The target is a bacterial YciI family protein.

Target sequence: MFILISEYLKPVDEVDRFYAQHAAFLAKHYGSGRVLGSGRRNPPSGGIILAKGESRREIEEIFREDPFVMNDCARYSIFEFNPNPPPRRQPQLDDWLNAPVSGDEGGQSKGANDGDR

Starting binder: SKLEELRRRLVEAVKEIYMKHGFSEEKAREAGESFADFAVSRVKQGEFSRMVVQESVHQAFIVVVDDLKDEEIEEIHKELVEAGIRIYKEIFGN

Computed backbone of the complex, before any changes:
């Protein structure tokens, strides 16, 4: 399990130019089950993302494609940890950890719902 | 209350935007509720800003991600942000 902590590298106005693309990027990884949760840091100097993956390298490769990273708006620090086994974790975490990541093998939405989405 | 009015108006505005882009009323309403619930939650905590509205857009994007086309992302995002800021200012005077 991975914790990604981002720091903004540019003023909010410049970061904001890529926020729509960043939000769509995260939404795809929420939809696949890759991301469990995310949020703005308090104070708002970046964000935090909770993700699963097979390795640190896999997570690094995926999040290198974050529009914020690609446009030098943010940088991630990535921390891997092993959640304690039950009963020291909630069942919902187990459900998410044990669920496969979907869409890795061509489960992409085909835009088939143009008239009825 | 102003928070109830905020929620109701955000749900309706977001729903109308998604329906304009070809989403079903049910999916558009679900996206609108997700947007509005997040925004109201932050306003209850004393927070409102363009960033809160952008985070609310992200909540709506999660609802519709399987049907969201890459070429409409920027336009929908812009429309949702403008609506969220406008409605907040109309209710709270900022």
């Amino acid at each position: 399990m991975f914790i990604l902590i981002s720091e903004y590298l540019k003023p909010v106005d410049e970061v904001d130019r890529f926020y729509a693309q960043h939000a769509a990027f995260l939404a795809k990884h929420y939809g696949s089950g890759r991301v469990l949760g995310s949020g703005r840091r308090n104070p708002p100097s970046g964000g935090i993302i909770l993700a699963k993956g097979e390795s640190r390298r896999e997570i690094e490769e995926i999040f290198r494609e974050d529009p914020f990273v690609m446009n030098d708006c943010a940088r991630y620090s990535i921390f891997e940890f092993n959640p304690n086994p039950p009963p020291r974790r909630q069942p919902q975490l187990d459900d998410w950890l044990n669920a496969p990541v979907s869409g890795d093998e061509g489960g992409q939405s085909k835009g088939a719902n143009d008239g009825d989405r | 209350s102003k928070l109830e009015e905020l929620r109701r108006r955000l749900v309706e505005a977001v729903k109308e935007i998604y329906m304009k882009h070809g989403f079903s009323e049910e999916k558009a309403r679900e996206a609108g509720e997700s947007f509005a619930d997040f925004a109201v939650s932050r306003v209850k905590q004393g927070e409102f800003s363009r960033m809160v509205v952008q985070e609310s857009v992200h909540q709506a994007f999660i609802v519709v991600v399987d049907d969201l086309k890459d070429e409409e992302i920027e336009e929908i995002h812009k429309e949702l942000v403008e609506a969220g800021i406008r409605i907040y200012k109309e209710i709270f005077g900022n």

All structures and binding outcomes here are computed predictions, not experimental measurements.

How does the binder substitution D67E change binding?

Result: It boosts predicted binding and is carried forward. In a binder loop, Asp67 packs against the target's last residue, Arg117, and forms a backbone hydrogen bond with it. Glu67 keeps both contacts and also reaches target Asp116, although binder Ser24 loses its hydrogen bonds to Arg117. The extra reach may help.

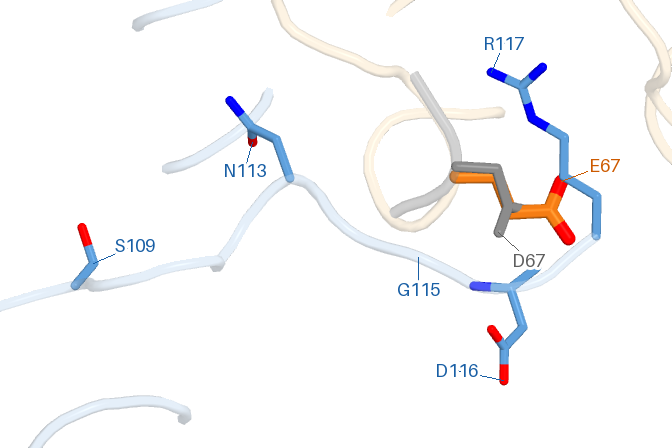
D67E near target Asp116 and Arg117, with the old side chain gray, the new one orange and target residues blue. Each close-up shows one of several predicted models, with close polar atoms joined by dashes; some don't hold up in repeat predictions, and the text doesn't count them.

How does F61Y change affinity for the target?

Result: It sharply lowers predicted affinity. Phe61, in the binder's third helix, rests on target Ala23 and Ala24. Tyrosine adds only a hydroxyl, but the variant cannot be placed reliably, so contacts do not explain the loss.

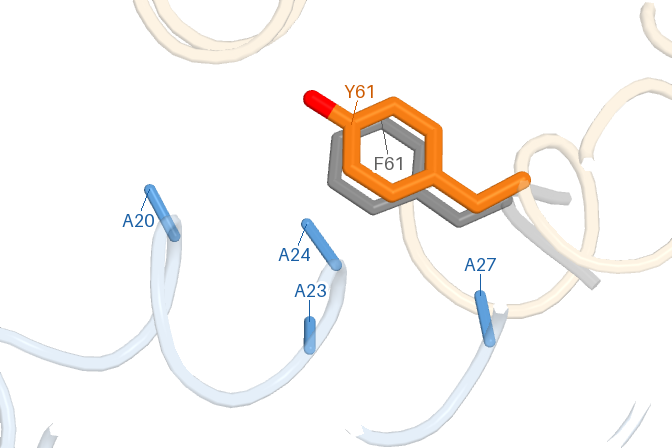
F61Y beside target Ala20, Ala23, Ala24 and Ala27.

Would the F61I variant bind less well than the best design so far?

Result: Yes, far less well by prediction, and its position on the target is uncertain. Branched isoleucine may cover target Ala23 and Ala24 less effectively than a flat ring.

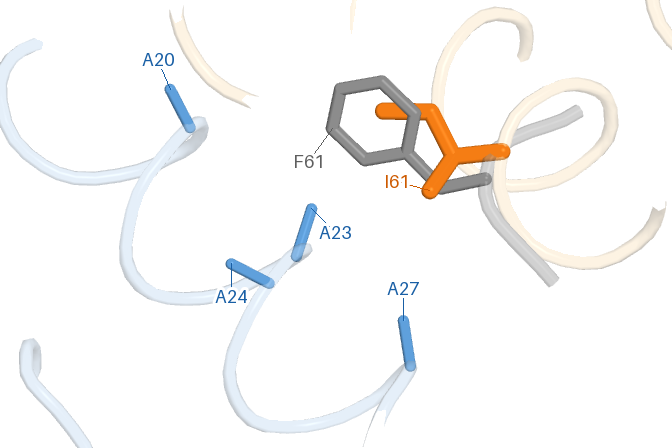
F61I beside target Ala20, Ala23, Ala24 and Ala27.

What does V65L/D70V do to binding?

Result: It badly erodes predicted binding. The binder's loop residue Val65 lies against target Ala27 and Lys28, while Asp70, in its fourth helix, forms a salt bridge with Lys28 and a hydrogen bond with Asn113. Valine can make neither polar contact, a possible cause, but no dependable pose emerges and neither substitution is tested alone.

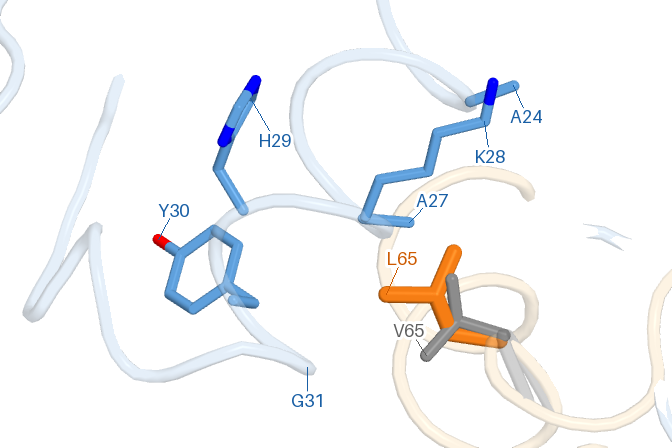
V65L near target Ala24, Ala27 and Lys28, overlaid on the earlier design's pose.

How does E55D/H77Y change affinity?

Result: It raises predicted affinity, and both substitutions are kept. In the binder's third helix, Asp55 retains Glu55's salt bridge to target Arg40, packs against it and adds a hydrogen bond to Tyr19. In the fourth helix, His77 touches target Ala20, whereas the larger Tyr77 covers Tyr19 too. Binder Gln54 also gains hydrogen bonds to Tyr19 and Arg40. This richer network plausibly explains the gain, though the credit cannot be divided.

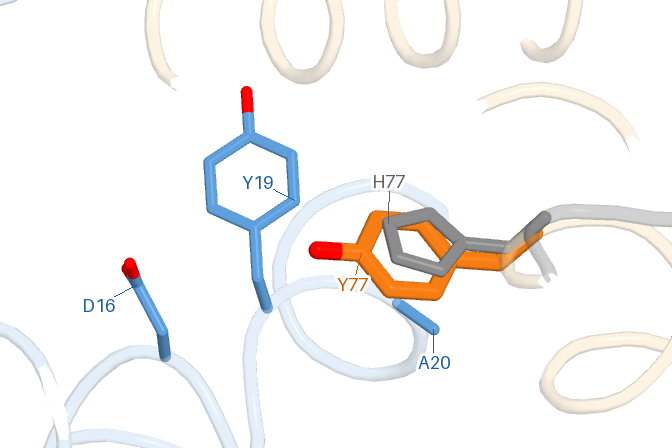
H77Y near target Asp16, Tyr19 and Ala20.

Would K27N/E74A bind less well than the best design so far?

Result: Yes, it is predicted to bind much less well. Binder Lys27, in the second helix, only grazes target Arg117, and Asn27 makes no lasting contact. Glu74, in the fourth, brushes target Ala20 and Gln21, and Ala74 only Ala20. Binder His21, Phe23 and Glu67 also lose contacts with Arg117, but these peripheral changes do not clearly explain so large a drop.

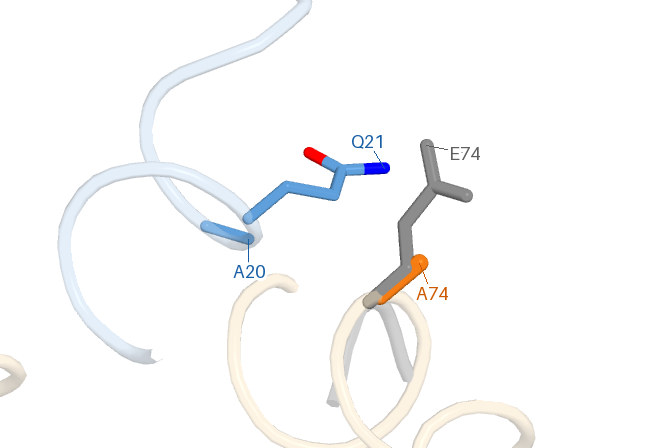
E74A near target Ala20 and Gln21.

Briefly, how does D70E/E74D change binding?

Result: It greatly weakens predicted binding. Binder Glu70 keeps the charge of Asp70 but loses the salt bridge to target Lys28, suggesting that length matters here. The shorter Asp74 gains a hydrogen bond to target Gln21, while binder His21, Phe23 and Glu67 again lose Arg117 contacts.

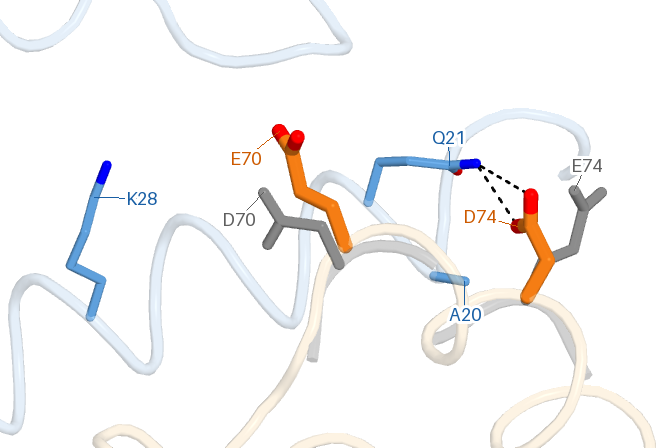
D70E/E74D near target Ala20, Gln21 and Lys28.

How does S24D change affinity?

Result: It leaves predicted affinity about the same and is not adopted. In the best design so far, the binder's loop residue Ser24 again hydrogen bonds to the backbone of target Arg117, whereas Asp24 has no stable contact. Binder His21, Phe23 and Glu67 lose the same Arg117 contacts as in the previous two variants, so that loss probably does not explain those declines.

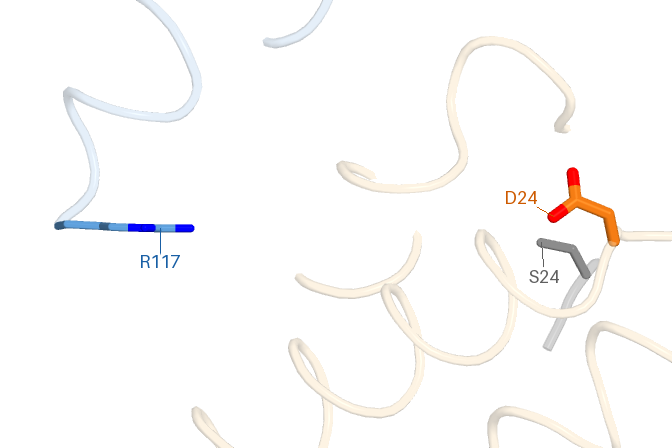
S24D near target Arg117.

Would F23I/Y77N bind less well than the best design so far?

Result: Yes, much less well in the model, with no reliable placement. Binder Phe23 leans on target Arg117 from a loop, and Tyr77 covers target Tyr19 and Ala20. Both rings disappear together. Small, polar asparagine seems a poor cover for that patch, but its share of the loss is unknown.

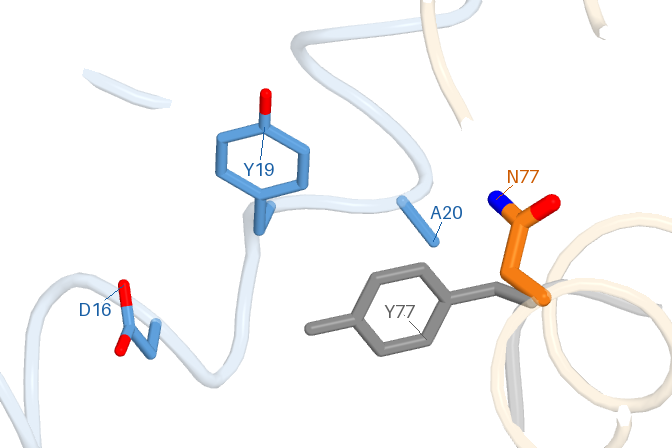
Y77N near target Asp16, Tyr19 and Ala20, overlaid on the earlier design's pose.

What does F23M/Q54I do to binding?

Result: It severely erodes predicted binding and leaves the pose uncertain. Gln54, in the binder's third helix, hydrogen bonds to target Asp16 and Arg40, and also packs and forms a backbone hydrogen bond with Tyr19. Isoleucine lacks the amide that can both donate and accept hydrogen bonds. That may be the cause, although Met23 also removes the binder's ring from target Arg117.

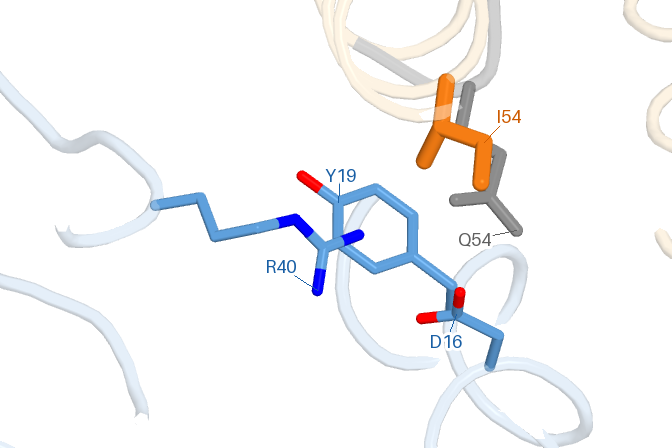
Q54I near target Asp16, Tyr19 and Arg40.

How does D55L/F61L change affinity?

Result: Predicted affinity falls steeply, and no convincing complex emerges. Binder Leu55 cannot reproduce Asp55's bonds to target Tyr19 and Arg40. Leu61 removes the ring that now spans target Ala20, Ala23 and Ala24. Either could be responsible.

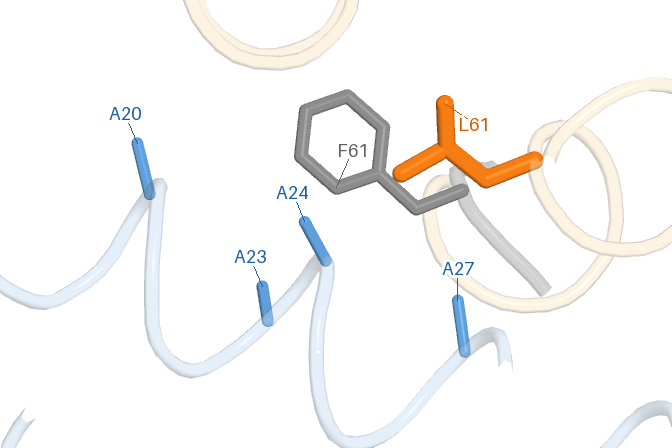
F61L beside target Ala20, Ala23, Ala24 and Ala27.

Would V65I/Y77F bind less well than the best design so far?

Result: No, it is expected to bind about as well, and is not carried forward. Binder Ile65 keeps valine's contacts with target Ala27 and Lys28 and adds Ala24. Phe77 still covers target Tyr19 and Ala20, although binder Gln54 loses its backbone hydrogen bond to Tyr19. The ring at position 77 appears to matter more than the hydroxyl.

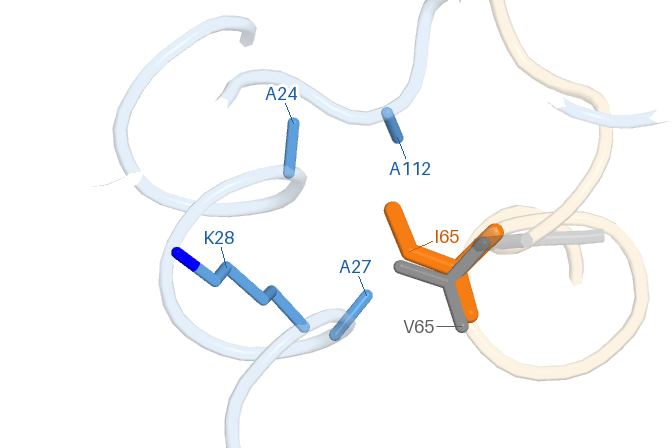
V65I near target Ala24, Ala27 and Lys28.

In short, how does D55Q/D70N change binding?

Result: It weakens predicted binding substantially. Binder Gln55 only skims target Tyr19, and Asn70 makes no persistent contact, so the salt bridges to target Arg40 and Lys28 both vanish. Binder Met51, Gln54 and His58 lose contacts too. Neutral amides seem unable to replace at least one of these acids.

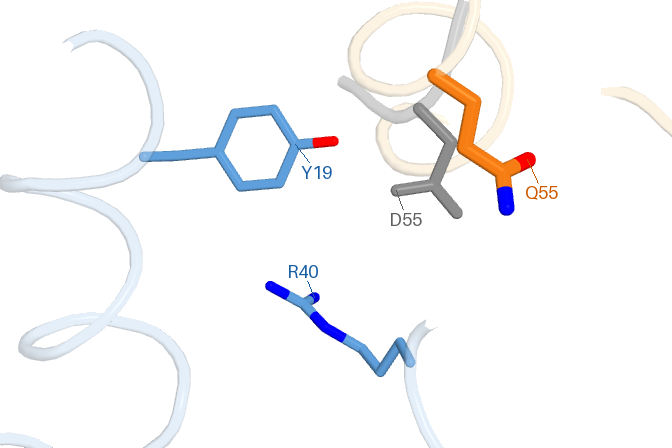
D55Q near target Tyr19 and Arg40.

How does I62Y change affinity?

Result: It lowers predicted affinity by a wide margin. In the binder's third helix, Tyr62 touches target Ala27 and Tyr30 just as Ile62 does. However, binder His58 trades target Leu26 and Tyr30 for Tyr19, and Gln54 loses its backbone hydrogen bond to Tyr19. The bulky ring may disturb how this helix sits.

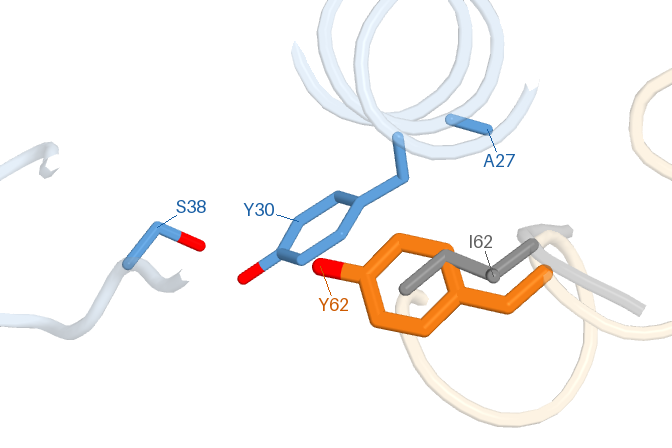
I62Y near target Ala27, Tyr30 and Ser38.

Would H21F/H58L bind less well than the best design so far?

Result: No, it is predicted to bind better, and both substitutions are retained. Phe21, in the binder's first helix, keeps His21's backbone hydrogen bond to target Arg117. In the third helix, Leu58 preserves His58's packing on target Ala23 and Leu26 and exchanges Tyr30 for Ala27. Leucine plausibly suits this nonpolar patch better than histidine, though Phe21 may also contribute.

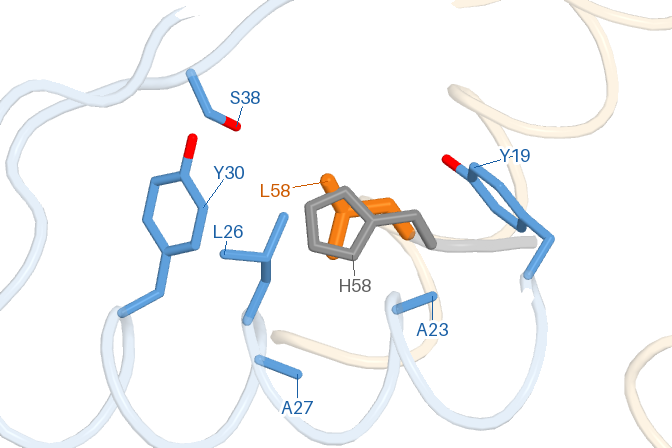
H58L near target Ala23, Leu26, Ala27 and Tyr30.

What does F61Y/E74L do to binding?

Result: It leaves predicted binding essentially as is and is not adopted. Binder Tyr61 rests on target Ala23 and Ala24 like Phe61, while Leu74 grazes target Ala20 and loses Glu74's faint contact with Gln21. F61Y was very costly earlier, so its effect seems to depend on the substitutions kept since then, on Leu74, or both.

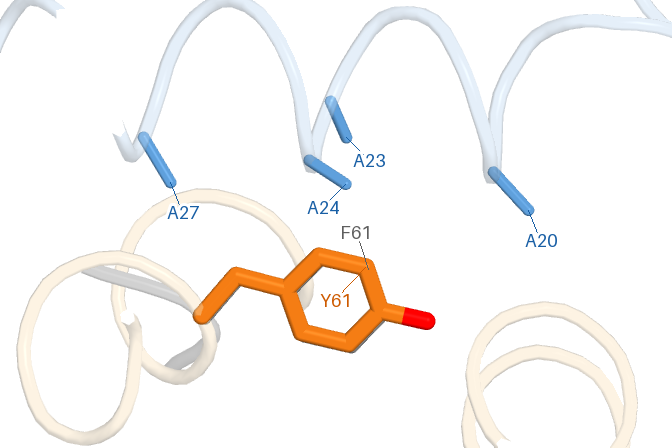
F61Y beside target Ala20, Ala23, Ala24 and Ala27.

The best design overall carries H21F/E55D/H58L/D67E/H77Y. It is predicted to bind far better than the starting binder, with a confidently modelled interface.

Final binder: SKLEELRRRLVEAVKEIYMKFGFSEEKAREAGESFADFAVSRVKQGEFSRMVVQDSVLQAFIVVVDELKDEEIEEIYKELVEAGIRIYKEIFGN

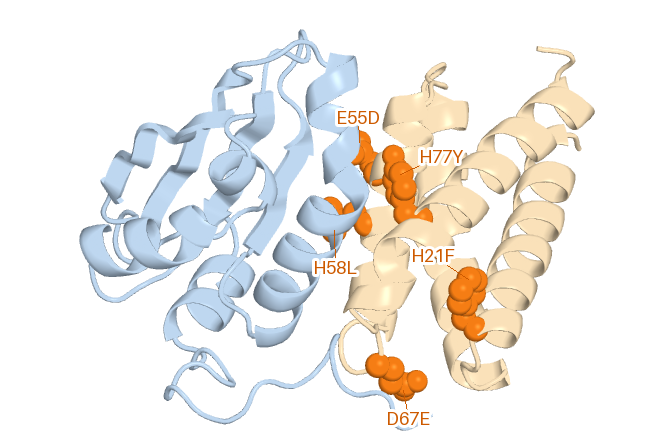
The final complex, with the target pale blue, the binder pale orange and side chains that differ from the start as orange spheres.

The predictions favor a binder that covers the target's alanine-rich helix with nonpolar side chains: leucine at binder position 58, phenylalanine at 61, isoleucine at 62, valine or isoleucine at 65, isoleucine at 73 (never varied), and tyrosine or phenylalanine at 77. Beside this patch, they favor binder Gln54 and Asp55 for polar bonds to target Asp16, Tyr19 and Arg40.

At the target's tail, binder Glu67 is preferred to aspartate, though several Arg117 contacts appear dispensable. Binder Asp70 is worth keeping, with some doubt: every variant replacing it fares much worse, but each has another substitution, and its salt bridge is not among the final contacts.

The predictions argue against tyrosine at binder position 62 and against losing the ring at 61, where tyrosine is tolerated only in some settings. Paired substitutions also caution against removing the amide at 54, the charge at 55 or the ring at 77.